Changing a minibinder against a bacterial ArsR-family transcriptional regulator

The target is a DNA-binding transcriptional regulator of the ArsR family, from Bacteria.

Target sequence: MKTALGALGALSHESRLAAFRQLVQAGPDGMSVGELREKLELPPATLTAHLNVLRGASLVHDQREGRVIRVRANYLQMNALLAYLTENCCAGVETCTPAAACTPRPKGARR

Starting binder sequence: SSEPYIRMLEFFIALLRVLLEFVESGEDELSLDFIKTFAKTIKKSIKEDKKEMKERGIDKEEILQRLMERAERLADKVEEAIKKAES

In silico complex, binder last:
Amino acid sequence: MKTALGALGALSHESRLAAFRQLVQAGPDGMSVGELREKLELPPATLTAHLNVLRGASLVHDQREGRVIRVRANYLQMNALLAYLTENCCAGVETCTPAAACTPRPKGARR
Amino acid sequence: SSEPYIRMLEFFIALLRVLLEFVESGEDELSLDFIKTFAKTIKKSIKEDKKEMKERGIDKEEILQRLMERAERLADKVEEAIKKAES
Repeated sequence: MKTALGALGALSHESRLAAFRQLVQAGPDGMSVGELREKLELPPATLTAHLNVLRGASLVHDQREGRVIRVRANYLQMNALLAYLTENCCAGVETCTPAAACTPRPKGARR
Repeated sequence: SSEPYIRMLEFFIALLRVLLEFVESGEDELSLDFIKTFAKTIKKSIKEDKKEMKERGIDKEEILQRLMERAERLADKVEEAIKKAES
């Protein structure tokens, strides 16, 4: 839960969501920081700050390739986030709704 | 190819469903302002995806059209639900 809320916070900014979107669209190989900066047309320090937030939420990985840093979307974390967010919980209800209708149970069931 | 766009749209749909559930259920783990901002950010990203898909000539694939329509409808539902919660 805490990790999922952190990921939501990281994605709730226009530039950070745009960066993550570009990395997902680039596929498993990702993009260099230079390529990403050019695509987004962001100042270097601004992109660095946004990438640090995404890294802190485990939404991206780095790999150093000589002098170049390549950034990749963390598909395992993306899938884990989706699974957590769409987890169907039917405790305390007579019928279950589709998975997208379930809420987490942080405060206990109505029983 | 269209696969990355399908993946992103499915991700957006899942996020929007969760945001809608938070608003409709009255759960307060996320503020209404946060949910409003996030939904608007997702709507902007969907518009950018539509532009890019049109430029690549893939915007008319049935699966992408369905996913975009669903994502846009869910985003509108989130905004409407917030208005109800605020009134």

The structures here are computed models, and whether a mutation raises, lowers or preserves binding is likewise a computed judgement, not a laboratory measurement.

Round 1. What happens to the starting design when four mutations arrive together: Phe11→Ile, Arg17→Glu and Ser25→Leu on the binder's helix 1, and Phe34→Tyr on its helix 2?

Result: Predicted binding is reduced, and the starting design remains the incumbent. In that design, binder Phe11 sits among target Leu11, Phe20, Met78 and Leu81, while binder Phe34 lies against target Gly9 and Ser12. Arg17 and Ser25 have no steady target contact. The model of the variant is too uncertain to show what the new side chains do. Losing the large aromatic ring at 11 may hurt in such a greasy pocket, but with four mutations at once none can be blamed alone.

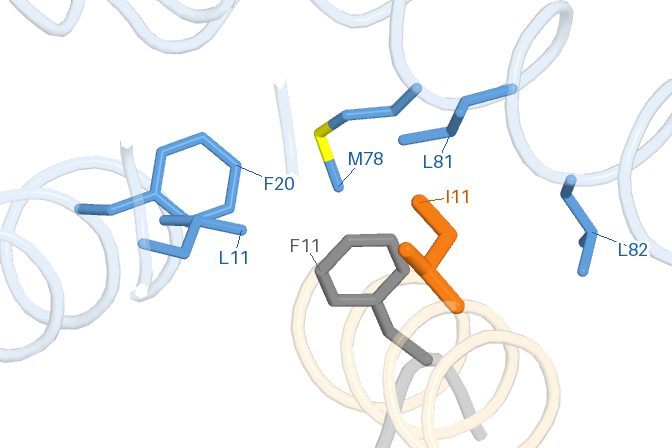
Close-up of Phe11→Ile, with the old side chain gray, the new one orange, and target residues Leu11, Phe20, Met78, Leu81 and Leu82 blue. Only one of the repeated predictions is pictured each time, with dashes for its possible hydrogen bonds; the text follows the consensus of the predictions, so the two can differ.

Round 2. What does Phe12→Leu do, one position further along helix 1?

Result: The modelled interaction gets much stronger, and the Leu12 design becomes the incumbent. Both the old Phe12 and the new Leu12 rest on target Leu17, so the greasy contact survives the change. Binder Ser45, on helix 2, now touches Leu17 as well. A likely reason is size: the smaller leucine still offers Leu17 a nonpolar partner while taking up less room.

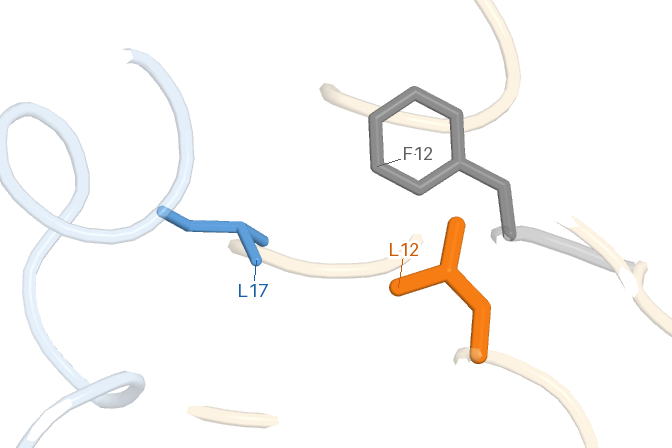
Close-up of Phe12→Leu beside target Leu17.

Round 3. How does the incumbent respond to Pro4→Asn, near the start of helix 1?

Result: Predicted binding falls sharply, so Pro4 stays. Pro4 lies against target Gln25. Asn4 keeps that contact and adds a hydrogen bond from its side chain to the backbone of Gln25, while Ser45 loses its touch on target Leu17. The local contacts look richer, not poorer, so they do not explain the size of the drop. An added hydrogen bond is no guarantee of a better prediction.

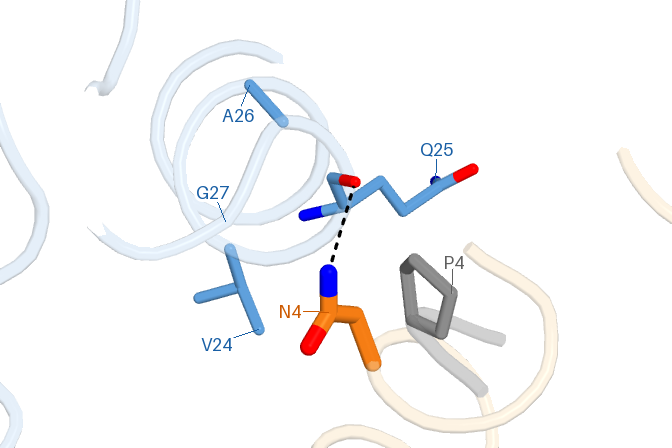
Close-up of Pro4→Asn, the old binder laid onto the new pose, with target residues Val24, Gln25, Ala26 and Gly27.

Round 4. Can helix 2 take a larger aromatic residue, through Phe38→Trp?

Result: The modelled interaction becomes far weaker, and the incumbent keeps Phe38. That phenylalanine nestles against target Leu8, Leu11 and Ser12. With tryptophan there, the model no longer settles on a reliable arrangement, so no replacement contacts can be read. Tryptophan is also aromatic and largely nonpolar, which makes its extra bulk the likelier problem.

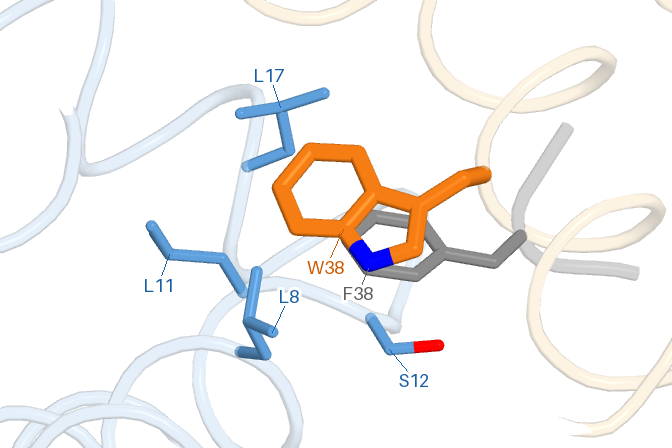
Close-up of Phe38→Trp with target residues Leu8, Leu11, Ser12 and Leu17.

Round 5. What follows from Arg7→Ile on helix 1, where a long charged side chain gives way to a shorter nonpolar one?

Result: Predicted binding is improved, and the design with Ile7 is the new incumbent. Arg7 lies along target Val24, Tyr75 and Met78; Ile7 keeps only Val24. Fewer contacts therefore accompany a better prediction. One plausible reading is that an uncharged, greasy side chain suits Val24 better than a charged one does.

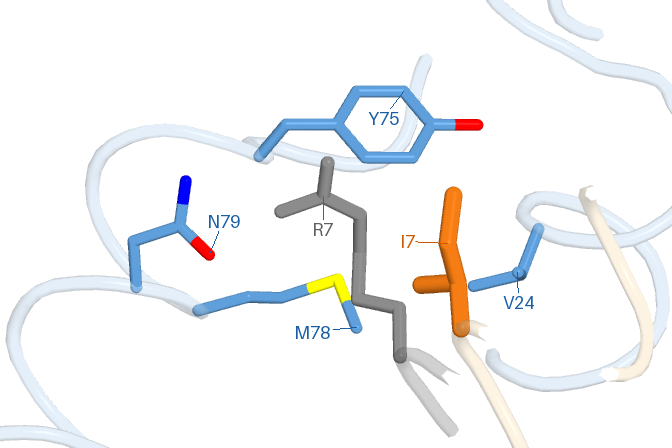
Close-up of Arg7→Ile with target residues Val24, Tyr75, Met78 and Asn79.

Round 6. What does Glu52→Tyr, on helix 2, do to the incumbent?

Result: There is a large loss in predicted binding, and Glu52 is retained. Glu52 forms a salt bridge with target Arg21. Tyr52 cannot replace it, since it has no negative charge, and it only grazes target Lys39. Elsewhere the picture is mixed: binder Met8, Ala14 and Glu21 pick up contacts with target Phe20, Leu82 and Cys89, while Leu12 and Ser45 lose Leu17 and Arg17 loses Cys89. The missing charge pair is the most direct explanation, though still an inference.

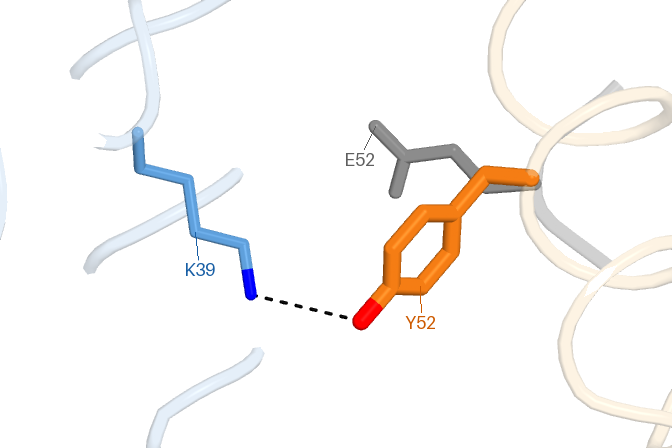
Close-up of Glu52→Tyr, the old binder laid onto the new pose, with target residue Lys39.

Round 7. How does a set of four fare: Glu21→Lys on helix 1, with Phe38→Ile, Thr41→Pro and Asp49→Glu on helix 2?

Result: Predicted binding is essentially unchanged, and the incumbent stands. Lys21 remains at the edge of the interface, as Glu21 was. Ile38 keeps target Leu8 and Ser12 but gives up Leu11. Pro41 holds on to Glu14 and Leu17 and adds Ser12 and His13. Glu49 still lies against target Arg21, but trades Asp49's salt bridge there for a hydrogen bond to Gln25. Gains and losses may cancel, but the combination cannot show which mutation helps or harms.

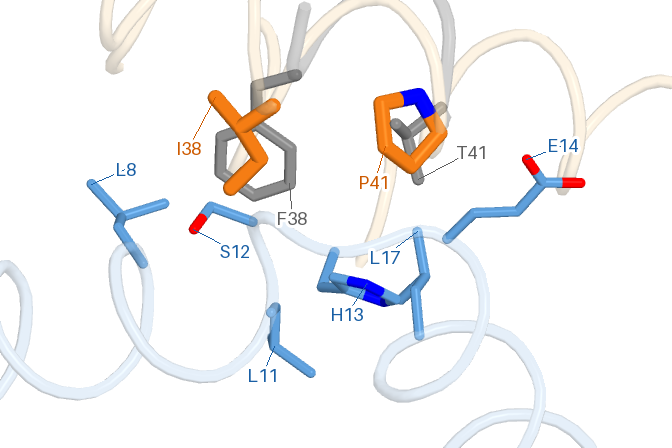
Close-up of Thr41→Pro and Phe38→Ile with target residues Leu8, Leu11, Ser12, His13, Glu14 and Leu17.

Round 8. Does Pro4→Asn behave differently now that the incumbent carries Ile7?

Result: No, the modelled interaction again gets much weaker, and Pro4 stays. Asn4 still touches target Gln25, this time without the hydrogen bond to its backbone. Further away, binder Leu12 and Ser45 lose target Leu17 and Glu48 loses its salt bridge with Arg21, while Leu19 gains Leu8. Those distant losses fit a weaker prediction, but the contacts at position 4 itself do not explain it.

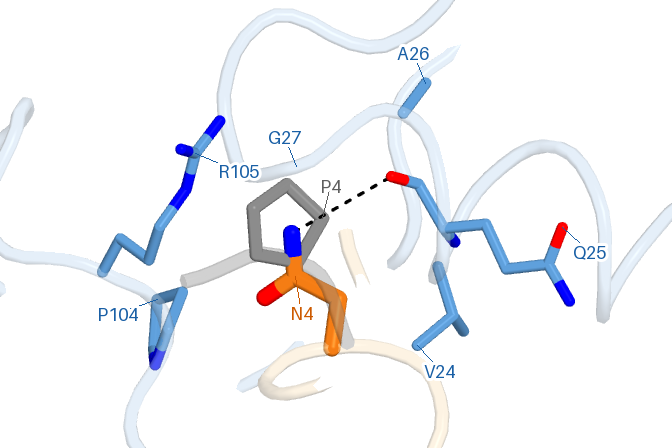
Close-up of Pro4→Asn with target residues Val24, Gln25, Ala26, Gly27, Pro104 and Arg105.

Round 9. What is the effect of Arg17→Trp on helix 1 combined with Phe34→Tyr, Lys44→His and Glu48→Tyr on helix 2?

Result: Predicted binding is reduced, and none of the four is adopted. Trp17 keeps Arg17's contact with target Cys89. Tyr34 gains a hydrogen bond to Ser12 but no longer touches Gly9. His44 has a hydrogen bond to target Glu14 where Lys44 has a salt bridge. Tyr48 lies against Arg21, but without the salt bridge and backbone hydrogen bond that Glu48 makes. Weakened charge pairing is a reasonable suspect, though the four effects cannot be separated.

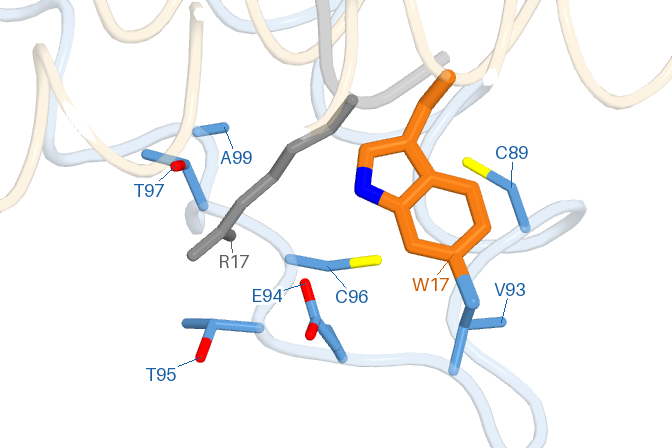
Close-up of Arg17→Trp with target residues Cys89, Val93, Glu94, Thr95, Cys96, Thr97 and Ala99.

Round 10. And if Leu12→Lys and Glu21→Met on helix 1 are joined by Glu48→Tyr and Glu52→Gln on helix 2?

Result: The modelled interaction is far weaker, and the incumbent is kept. Before the change, Leu12 touches target Leu17, Glu21 sits at the fringe near Asn88 and Cys89, and both Glu48 and Glu52 form salt bridges with Arg21. The variant has no dependable modelled pose, so its own contacts are unknown. The set places a charge where a greasy residue met Leu17 and removes two negative charges facing Arg21; either could contribute, but neither is isolated.

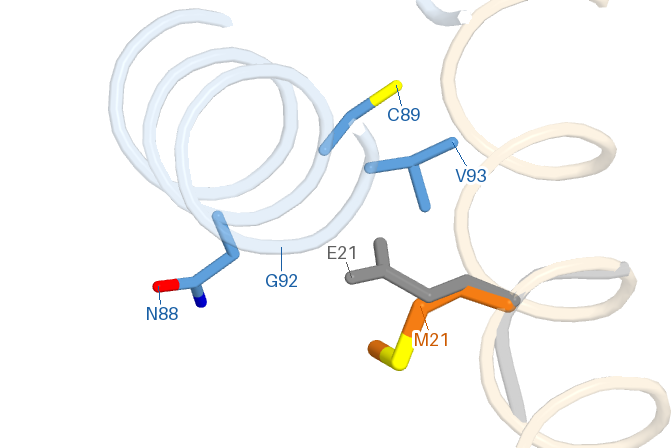
Close-up of Glu21→Met, the variant laid onto the earlier design's pose, with target residues Asn88, Cys89, Gly92 and Val93.

Round 11. What does Glu21→Asn do on its own?

Result: Predicted binding improves, and Asn21 enters the incumbent. The local change is small: Glu21 brushes target Asn88 and Cys89, and Asn21 just reaches Cys89. Binder Glu52 gains a hydrogen bond to Gln25, while Arg17 loses Cys89. These thin contacts do not clearly account for the gain.

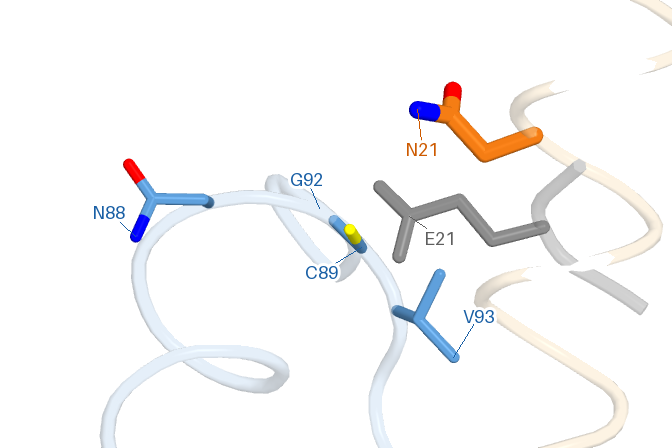
Close-up of Glu21→Asn with target residues Asn88, Cys89, Gly92 and Val93.

Round 12. Does Lys40→Arg, which keeps the positive charge on helix 2, make a difference?

Result: Yes, predicted binding is reduced, and Lys40 remains. Neither side chain has a steady contact with the target, so the interface offers no explanation. Even a conservative mutation away from the target can shift the prediction.

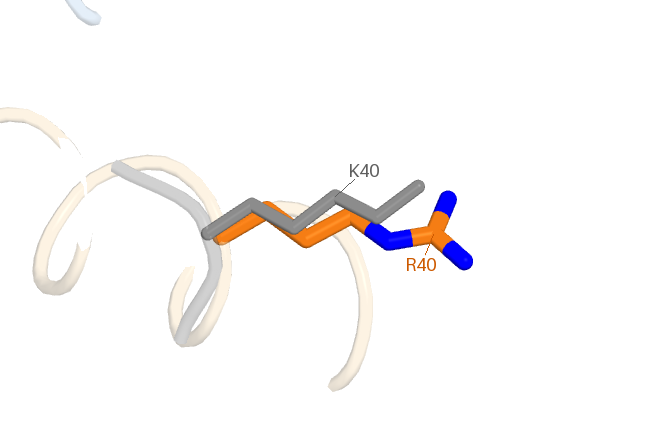
Close-up of Lys40→Arg, with no target residue close enough to be drawn.

Round 13. What about Glu3→Asn, in the loop ahead of helix 1?

Result: The modelled interaction weakens, and the incumbent retains Glu3. The Glu3 side chain makes a hydrogen bond to the backbone of target Arg105; Asn3 has no steady target contact. Losing that bond is a simple possible reason for the decline.

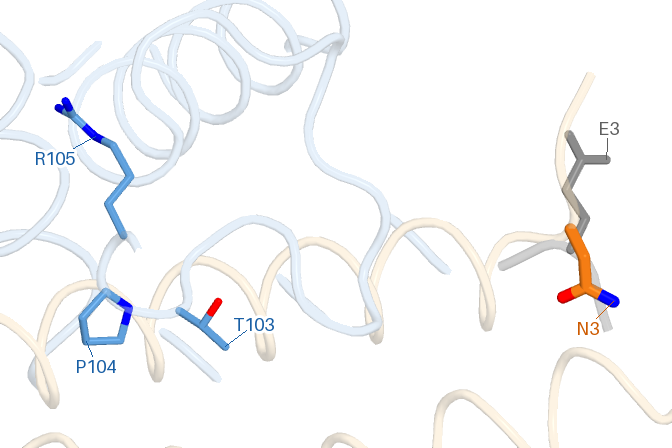
Close-up of Glu3→Asn with target residues Thr103, Pro104 and Arg105.

Round 14. Can Glu10→Lys, a reversal of charge on helix 1, shift the balance?

Result: Predicted binding is about the same, so the incumbent is not replaced. Glu10 has no steady target contact, and Lys10 merely skims target Leu82. Binder Asp49 loses a hydrogen bond to Gln25. A position this loosely engaged may simply have little influence.

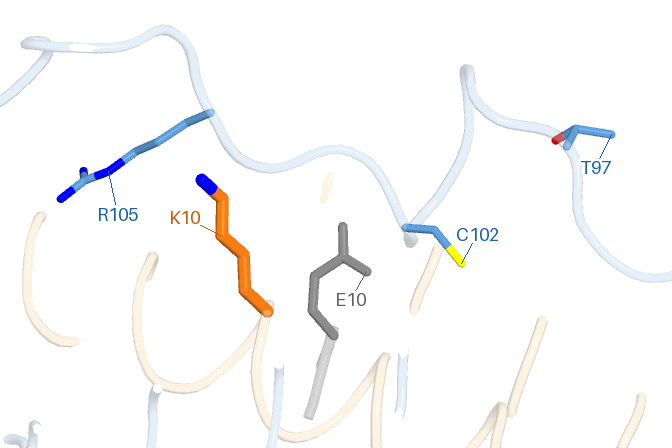
Close-up of Glu10→Lys with target residues Thr97, Cys102 and Arg105.

Round 15. What does the longer, polar side chain of Ala14→Gln bring to helix 1?

Result: No real change in predicted binding, and Ala14 stays for now. Ala14 touches target Leu82. Gln14 keeps that contact, reaches Thr97 and makes a side-chain hydrogen bond to the Thr97 backbone. The extra contacts bring no predicted gain.

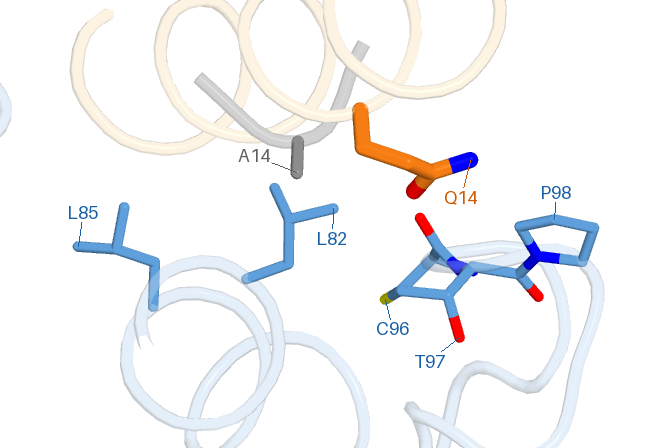
Close-up of Ala14→Gln with target residues Leu82, Leu85, Cys96, Thr97 and Pro98.

Round 16. Is a charged residue treated differently at the same place, with Ala14→Arg?

Result: The prediction is again level with the incumbent, which keeps Ala14. Arg14 maintains the contact with target Leu82 and adds no other. Position 14 appears tolerant of size and charge, perhaps because the Leu82 contact survives each time.

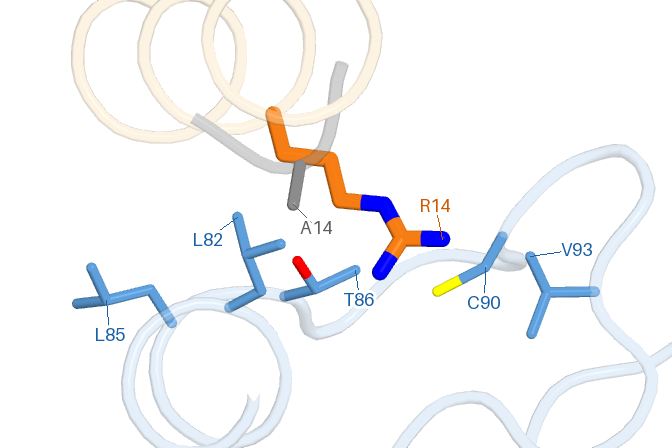
Close-up of Ala14→Arg with target residues Leu82, Leu85, Thr86, Cys90 and Val93.

Round 17. How does Ile7→Phe, a larger and aromatic nonpolar choice, compare with the incumbent's isoleucine?

Result: Predicted binding drops steeply, and Ile7 is kept. Ile7 touches target Val24, Cys102 and Pro104. Phe7 retains Val24 and Pro104, loses Cys102, and gains Tyr75 and Met78. More contacts do not help here; the ring's added bulk may be poorly accommodated.

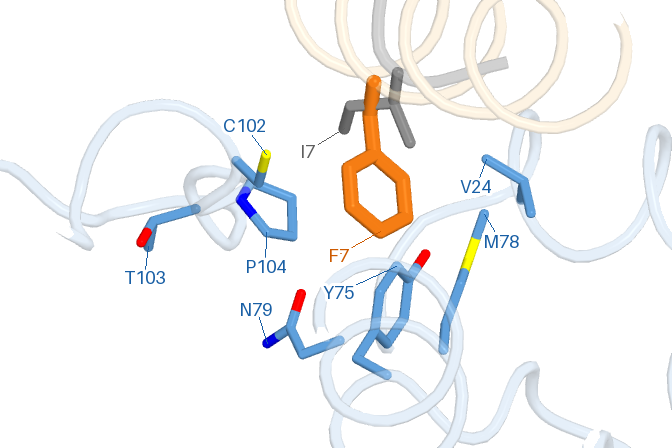
Close-up of Ile7→Phe with target residues Val24, Tyr75, Met78, Asn79, Cys102, Thr103 and Pro104.

Round 18. What comes of combining Glu3→Asn in the loop and Ala14→Gln on helix 1 with Ser45→Asp and Lys51→Arg on helix 2?

Result: Predicted binding is improved, and all four mutations are carried into the incumbent. Asp45 keeps Ser45's contact with target Leu17 and adds a salt bridge with Arg21. Asn3 gives up the hydrogen bond to Arg105, Gln14 still touches Leu82, and residue 51 has no steady contact before or after. Elsewhere, Thr41 gains His13, Glu52 exchanges a hydrogen bond to Gln25 for one to Gln22, and Ile7 loses Val24. Alone, Glu3→Asn is unfavorable and Ala14→Gln neutral, so Asp45's new charge pair is the likeliest source of the gain, but no round tests it separately.

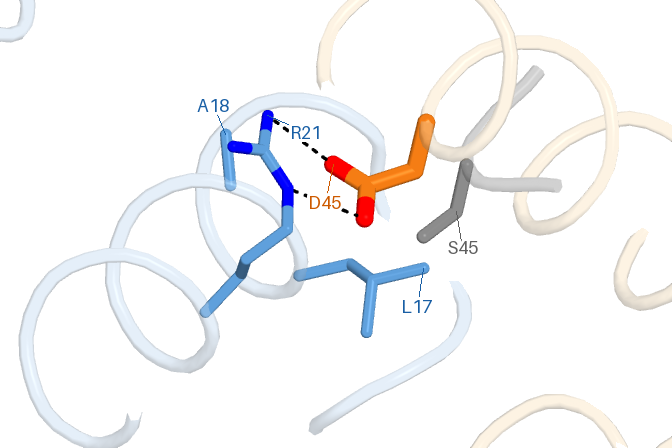
Close-up of Ser45→Asp with target residues Leu17, Ala18 and Arg21.

The last incumbent is the best design overall, with predicted binding far better than the start. It carries Asn3, Ile7, Leu12, Gln14, Asn21, Asp45 and Arg51.

Final binder sequence: SSNPYIIMLEFLIQLLRVLLNFVESGEDELSLDFIKTFAKTIKKDIKEDKREMKERGIDKEEILQRLMERAERLADKVEEAIKKAES

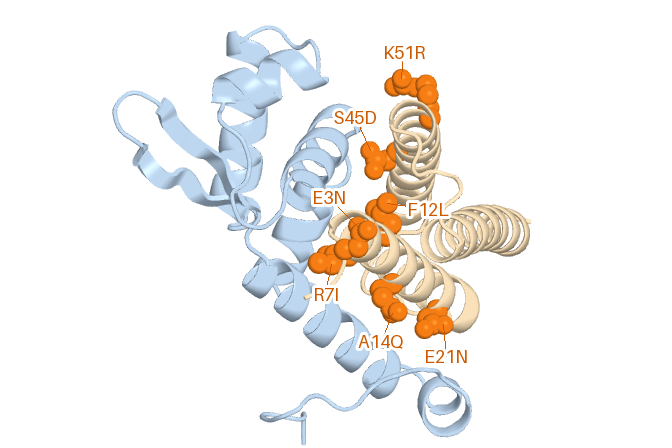
The whole final complex, target pale blue and binder pale orange, with side chains that differ from the start shown as orange spheres.

So what does this target want from a binder? The predictions favor a greasy face on helix 1 and a mixed face on helix 2. Leucine at 12 suits target Leu17 better than phenylalanine, and isoleucine at 7 outperforms both arginine and phenylalanine. Phe11 and Phe38 fill nonpolar ground around target Leu8, Leu11 and Phe20; tryptophan at 38 is strongly disfavored, while isoleucine there is seen only in a mixed set that breaks even. Pro4 is best left alone, since asparagine fails there twice.

Around target Arg21, the predictions favor negative charge: Glu52 matters, as its tyrosine variant suggests, and Asp45 and Asp49 form salt bridges there in the final model. Lys44 offers the opposite charge to target Glu14, though its value is never tested alone. Position 14 is forgiving, and asparagine is favored over glutamate at 21 for reasons the contacts leave open. What to avoid, on these predictions, is extra bulk at 7 or 38, loss of the acid at 52, and the assumption that more contacts or hydrogen bonds must mean stronger binding.